User: An arginine juts from a helix of my target, beside a patch of leucines, methionine and valine. The target is an IrrE N-terminal-like domain-containing protein from Lachnospiraceae: MADSGKVFERLVHLATSKGIIVRFAPLQAYDARLKGNRIAIRQGLPTIEDINYNLAHELAHLYLHYDKGDTVNSKFNEQYEEQADRAAKMLLEVIA

My starting minibinder, 84 residues long, is: DEFDKLLKEIQEDFQKIIEKIKAGDEEEVKKLLKDLKKKMKKLLKIATGIQKEFLEMLFKNMLGTIKPYIMQYLPKSFSSSEFQ

The predicted pose of the binder on its target:
């Protein structure tokens, strides 16, 4: 199993290979947020595993829901979140 | 909805395959791997745009992760086309 730092590097590379900017920001309501071509990750998350999960989750939204508009406020939000969570877990299993 | 169903089944099949490999259940591994690949192909047919690109990468890596387990626990089966 690759260490979490290597996982983070691979996830960031996946994002930047598609022109996505990954930043740490002082988010209050969310642990991460995708908007446009930017993924923000909350500063101060307790572990790198939490960072990796949140990054993978937003990457999953990027790839799976790019044509769905604002998934946070959609009436299908629960479905989209379940898909993103599942894909993120699958990605983390194989990228590590 | 078919997308959700297939994605869930692929995730579940992947986990089952790893467990059955460790248990040495060669026949069940062959069945599950065949089913997994069918589901992967079906999901890729309904995926579009960058969804398809992402899923192709994800599925390739999932199959690549299975190979070391087969080599370790089922070495006589490693060269089978079902495990490629």
């Amino acid at each position: 199993m690759a260490d979490s730092g290597k996982v983070f590097e691979r996830l960031v590379h996946l994002a930047t290979s598609k022109g996505i900017i990954v930043r740490f920001a002082p988010l209050q309501a969310y642990d991460a947020r995708l908007k446009g071509n930017r993924i923000a990750i909350r500063q101060g998350l307790p572990t790198i595993e939490d960072i990796n999960y949140n990054l993978a989750h937003e990457l999953a939204h990027l790839y799976l829901h790019y044509d769905k508009g604002d998934t946070v406020n959609s009436k299908f939000n629960e479905q989209y979140e379940e898909q993103a969570d599942r894909a993120a877990k699958m990605l983390l299993e194989v990228i590590a | 909805d078919e997308f959700d169903k297939l994605l869930k089944e692929i995730q579940e099949d992947f986990q089952k395959i790893i467990e059955k490999i460790k248990a040495g259940d060669e026949e069940e591994v062959k069945k599950l791997l065949k089913d997994l690949k069918k589901k992967m192909k079906k999901l890729l047919k309904i995926a579009t745009g960058i969804q398809k690109e992402f899923l192709e990468m994800l599925f390739k890596n999932m199959l690549g992760t299975i190979k070391p387990y087969i080599m370790q626990y089922l070495p006589k089966s490693f060269s089978s086309s079902e495990f490629q």

How do they meet?

Advisor: Binder helix 1 lies along that arginine, target R86, and nearby M90. Helix 3 covers target Y63, L64, L91 and V94. All structures and binding effects here are a model's plausible estimates, not measurements. Each step is compared with the reference, the best design so far.

User: Is complex formation favoured by D to H at position 4, F to M at 54 and L to I at 58?

Advisor: It is predicted to be strongly disfavoured. In the reference, binder D4 hydrogen-bonds to target Q79 and Q83, F54 rests on Y63 and L64, and L58 on M90 and L91. The variant has no reliable pose, so the culprit is unclear.

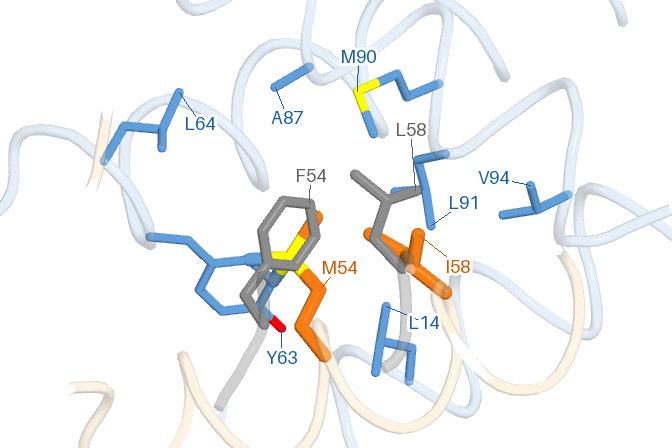
F to M at 54 and L to I at 58 near target Y63, L64, M90 and L91, with old side chains gray, new ones orange and target residues blue. In every panel, a dashed line is a polar contact in that particular model; the discussion ignores those that don't recur across predictions.

User: Should F to I at position 3, F to Y at 14, I to Y at 50 and M to I at 62 go into affinity maturation?

Advisor: No, they seem to undermine predicted binding badly. Originally, binder F3 meets target L64, F14 grazes E93 and V94, I50 meets Y63 and Y66, and M62 covers M90 and V94. Reshaping these mostly nonpolar contacts together leaves no trustworthy pose.

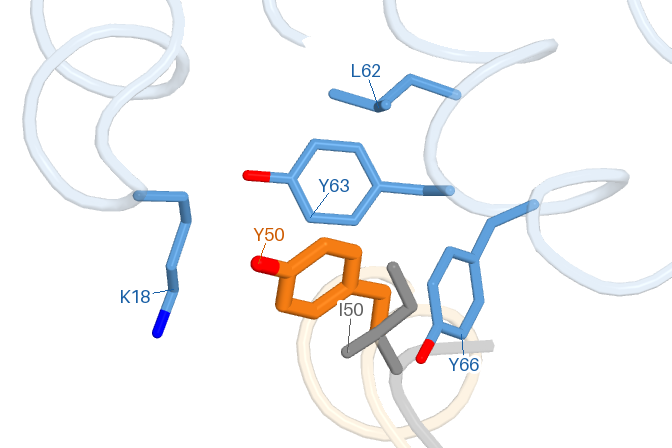
I to Y at 50, beside target Y63 and Y66.

User: What do L to S at position 7 and Q to V at 51 do to the complex's strength?

Advisor: They greatly weaken it in the model, and its geometry becomes uncertain. Serine probably cannot replace leucine against target R86 and M90, and valine's side chain cannot make glutamine's hydrogen bond to the target L64 backbone.

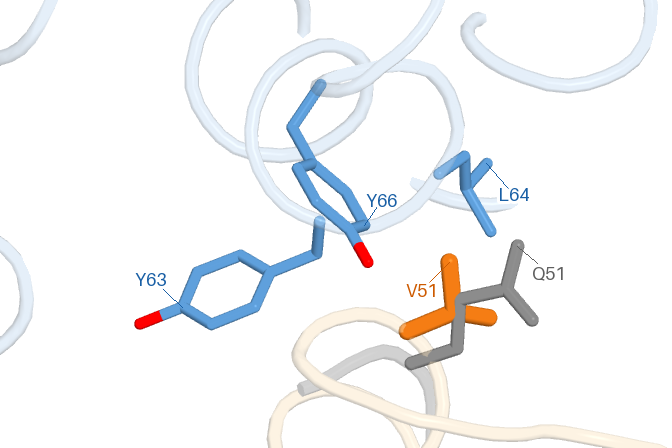
Q to V at 51, beside target L64.

User: If we make L to F at position 7 and I to M at 50, do we lose affinity?

Advisor: No, we are predicted to gain it, and this becomes the reference. Binder residue 7 shifts from target R86 and M90 to A87, whose small side chain may leave room for a ring. Flexible M50 keeps target Y63 and Y66 and adds K18 and L62. Binder D4 also gains a salt bridge to R86, so the credit cannot be apportioned.

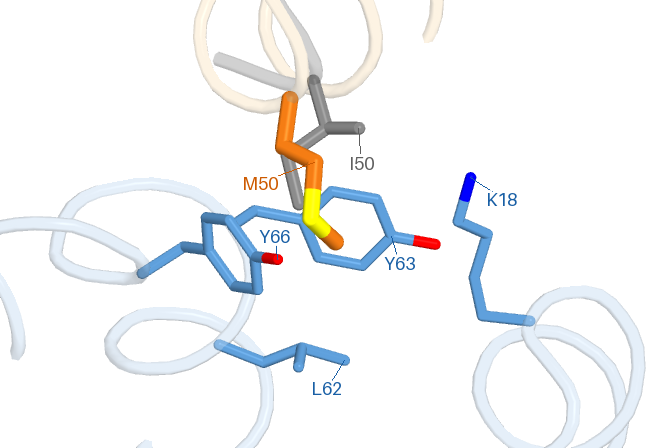
I to M at 50, among target K18, L62, Y63 and Y66.

User: Is the variant with D to E at position 4 and E to V at 53 an improvement?

Advisor: No, it is a large predicted setback. Binder E4 still pairs with target R86 but loses the hydrogen bond to Q83. Uncharged V53 gives up the salt bridge to target K18. Either loss could matter.

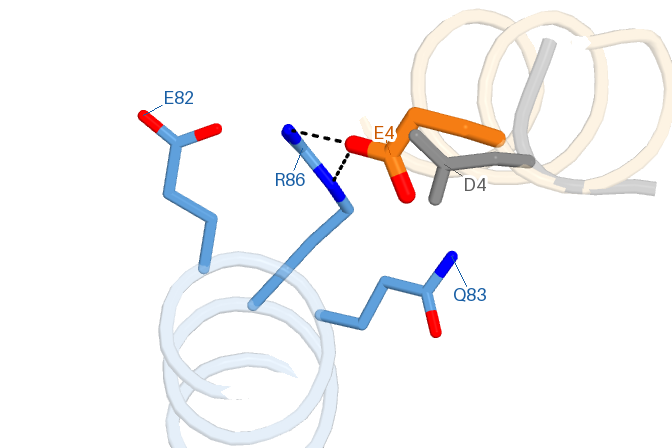
D to E at 4, near target Q83 and R86.

User: Do D to Q at position 4, Q to E at 11, Q to R at 51 and E to R at 53 improve binding?

Advisor: No, computed binding is worse. Binder E11 and R51 gain salt bridges to target R86 and D67. However, Q4 loses the bridge to R86, and R53 faces target K18 with a like charge, which may outweigh those gains.

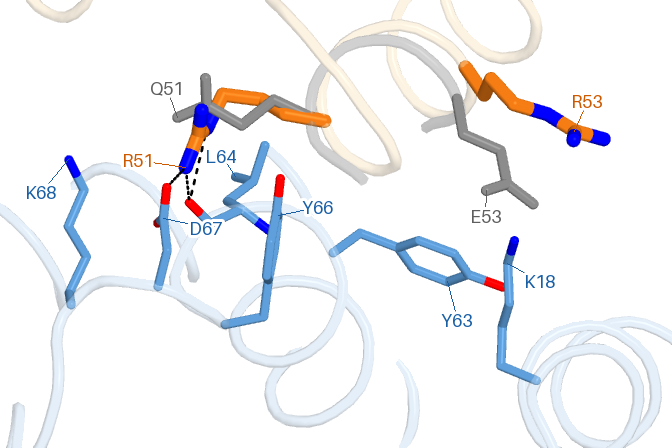
Q to R at 51 and E to R at 53, near target K18, D67 and K68.

User: Is the complex favoured by M to V at position 50 and L to W at 58?

Advisor: It is heavily disfavoured in the prediction, with no dependable pose. Valine may be too short for methionine's reach across target K18, L62, Y63 and Y66. Tryptophan may crowd the spot leucine fills against M90 and L91.

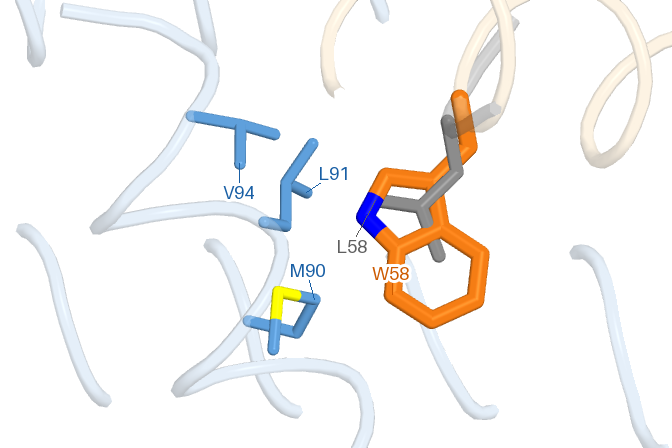
L to W at 58, overlaid on the reference pose near target M90 and L91.

User: Should we take forward F to W at position 3, K to R at 8 and M to Y at 57?

Advisor: No, they appear to reduce modelled binding. Binder W3 presses on target L64 and Q83, which phenylalanine only brushed, and residue 8 stays positive beside R86. Y57 keeps target L14 but loses L91, perhaps because a rigid ring fits less well than methionine.

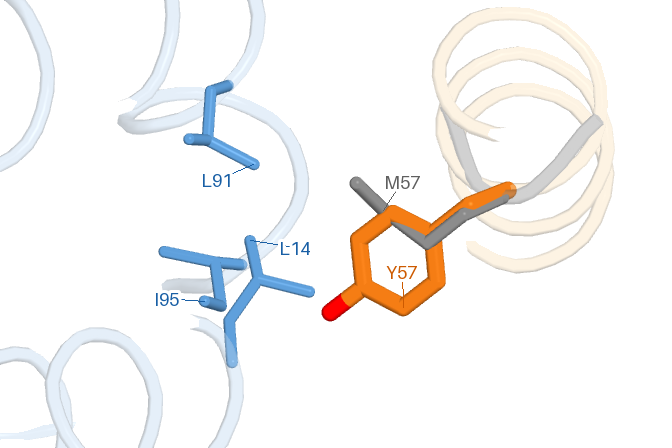
M to Y at 57, near target L14 and L91.

User: How do D to S at position 1, Q to E at 11, E to A at 19 and Q to R at 51 affect the complex?

Advisor: They are expected to strengthen it, giving a new reference. Binder E11 trades hydrogen bonds to target R86 for a salt bridge. R51 retains the backbone hydrogen bonds to target Y63 and L64 and pairs with D67, despite positive K68 nearby. Positions 1 and 19 make no lasting contact before or after. E11 and R51 also appeared in step 6, suggesting that Q4 or R53 caused that decline.

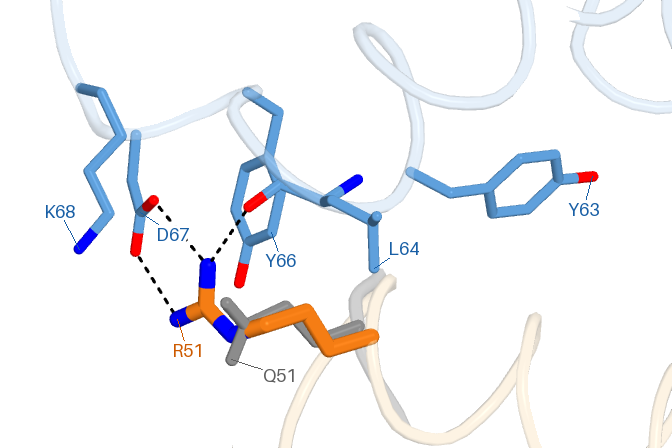
Q to R at 51, near target L64, D67 and K68.

User: Do we lose affinity with F to W at position 3, Q to H at 15 and T to V at 65?

Advisor: No, predicted affinity rises, and this is now the reference. Binder W3 stays on target L64. H15 keeps the hydrogen bond to target E93 and also leans against it. V65 settles on target V94, which threonine only grazed; replacing a hydroxyl with a methyl plausibly suits that nonpolar neighbour.

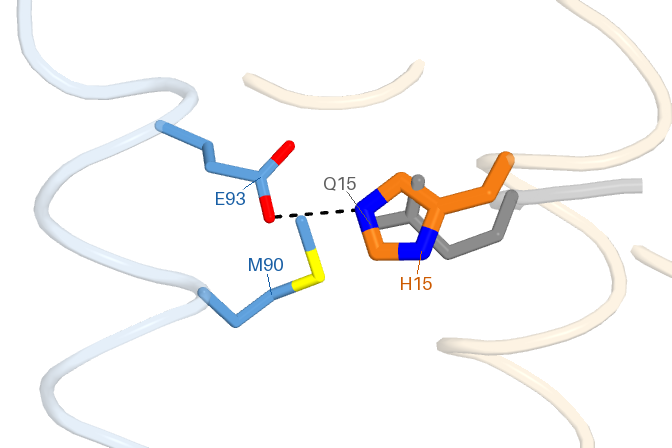
Q to H at 15, beside target M90 and E93.

User: Do G to A at position 49, M to Y at 50, F to Y at 54 and N to D at 61 make a better binder?

Advisor: No, it is predicted to be far poorer and cannot be placed reliably. In the reference, binder G49 skims target Y66, M50 and F54 share Y63, and N61 touches V94. Added bulk around Y63 or a charge beside V94 could be responsible.

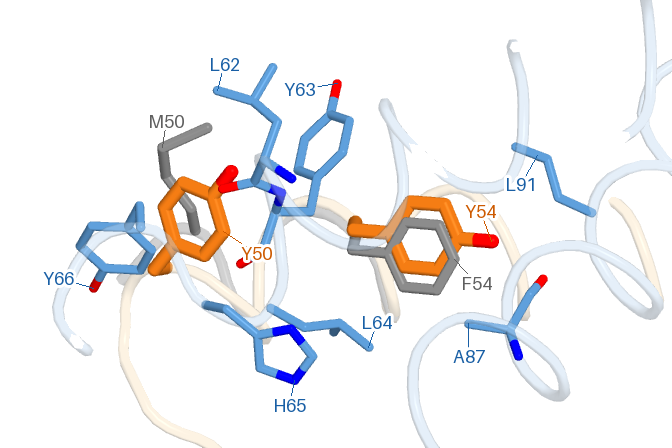
M to Y at 50 and F to Y at 54, overlaid on the reference pose near target Y63, Y66 and A87.

User: Does binding improve with F to L at position 7, F to Q at 14 and M to Q at 50?

Advisor: No, modelled binding is much worse. Binder L7 misses target A87, and Q14 largely abandons M90 and V94. Q50 hydrogen-bonds to target K18 but loses L62. That bond apparently cannot repay the lost nonpolar contact.

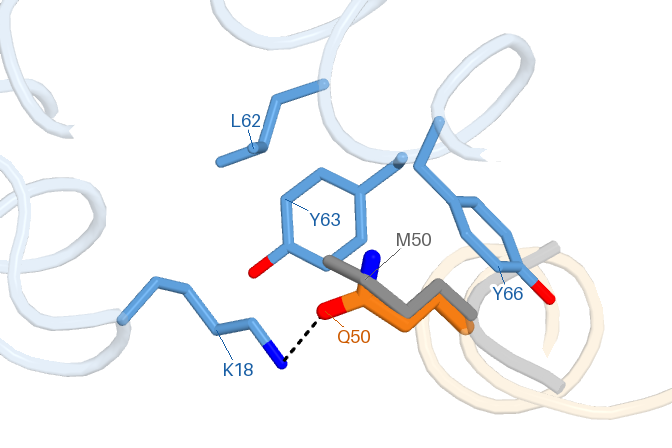
M to Q at 50, near target K18 and L62.

User: Do F to L at position 7 and K to P at 8 favour complex formation?

Advisor: They are predicted to disfavour it. Binder L7 again loses target A87. P8 touches R86 as lysine did, but proline may distort helix 1, so leucine cannot take all the blame.

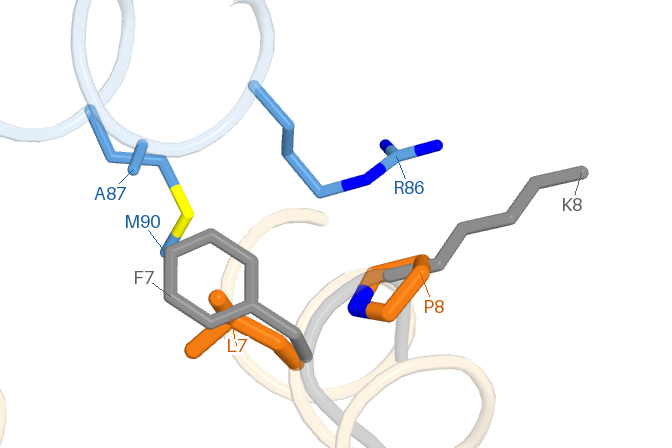
F to L at 7 and K to P at 8, along target R86, A87 and M90.

User: Do H to Y at position 15 and G to I at 49 belong in affinity maturation?

Advisor: No, expected binding drops sharply. Binder Y15 reaches target M90 but loses the hydrogen bond to E93. I49 leaves target Y66, and binder R51 loses its bridge to D67, perhaps because the loop needs glycine's flexibility.

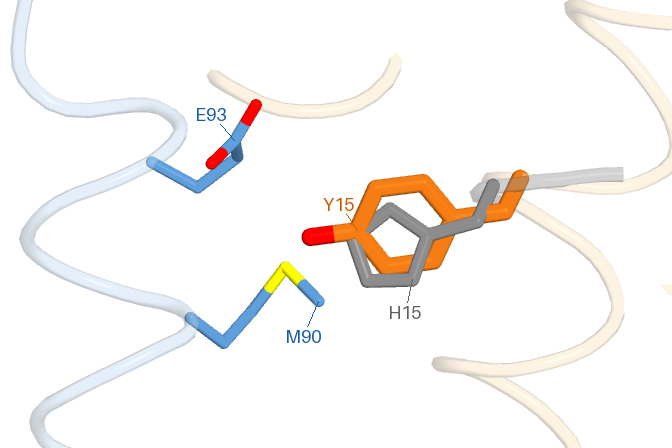
H to Y at 15, beside target M90 and E93.

User: What happens to the complex with D to S at position 4 and F to Y at 54?

Advisor: It weakens in the model. Binder S4 keeps the hydrogen bond to target Q83 but lies less closely against it. Y54 adds target L64, L91 and a hydrogen bond to the A87 backbone, while binder F7 loses M90. The contacts do not clearly explain the decline.

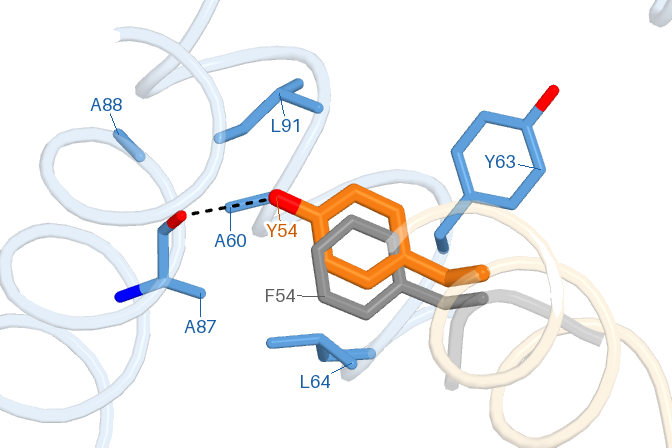
F to Y at 54, among target Y63, L64, A87 and L91.

User: Would F to Y at position 7, E to R at 11 and E to N at 53 cost affinity?

Advisor: Yes, predicted affinity falls steeply. Binder Y7 only skims target R86, A87 and M90, where phenylalanine sat snugly. R11 and N53 forfeit the salt bridges to target R86 and K18.

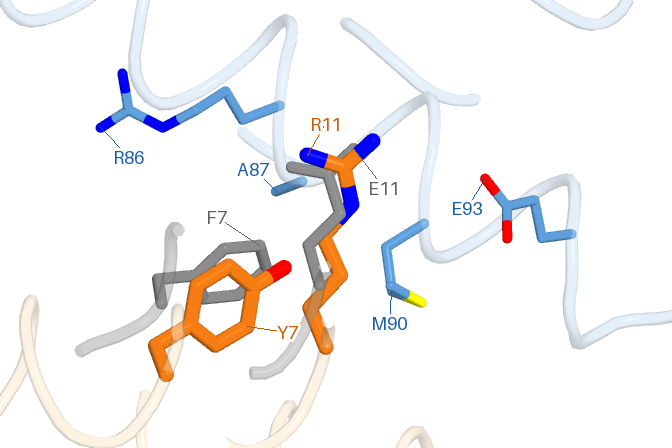
F to Y at 7 and E to R at 11, near target R86, A87, M90 and E93.

User: Which design is best overall?

Advisor: The step 10 design, which also carries the edits from steps 4 and 9. It has a confidently modelled interface and is predicted to bind far better than the start: SEWDKLFKEIEEDFHKIIAKIKAGDEEEVKKLLKDLKKKMKKLLKIATGMRKEFLEMLFKNMLGVIKPYIMQYLPKSFSSSEFQ

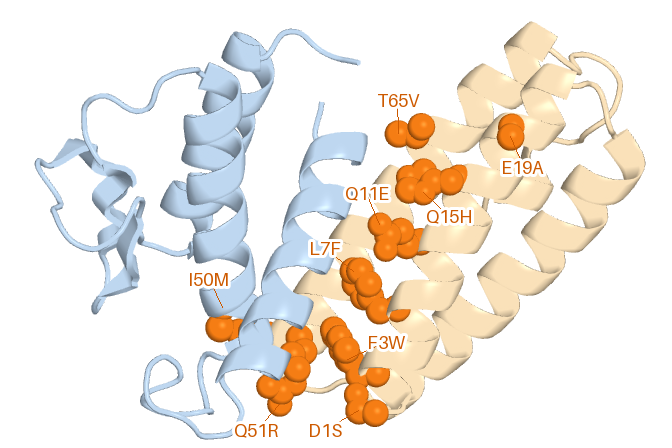
The final complex, with the target pale blue, the binder pale orange and changed side chains as orange spheres.

User: What does this target want from a binder?

Advisor: The predictions favour a nonpolar core edged with matching charges, though grouped edits leave each position's role an inference. Binder F7 and F14 cover target M90, and flexible M50 and aromatic F54 flank Y63. M57 and L58 meet L91, W3 meets L64, and V65 meets V94.

Around this core, they favour acids at binder positions 11 and 53 for target R86 and K18, arginine at 51 for D67, and hydrogen bonds from D4 to Q83 and H15 to E93.

They argue against removing or reversing those charges, making core positions smaller or more polar, adding bulk at 49, 57 or 58, and putting proline in helix 1.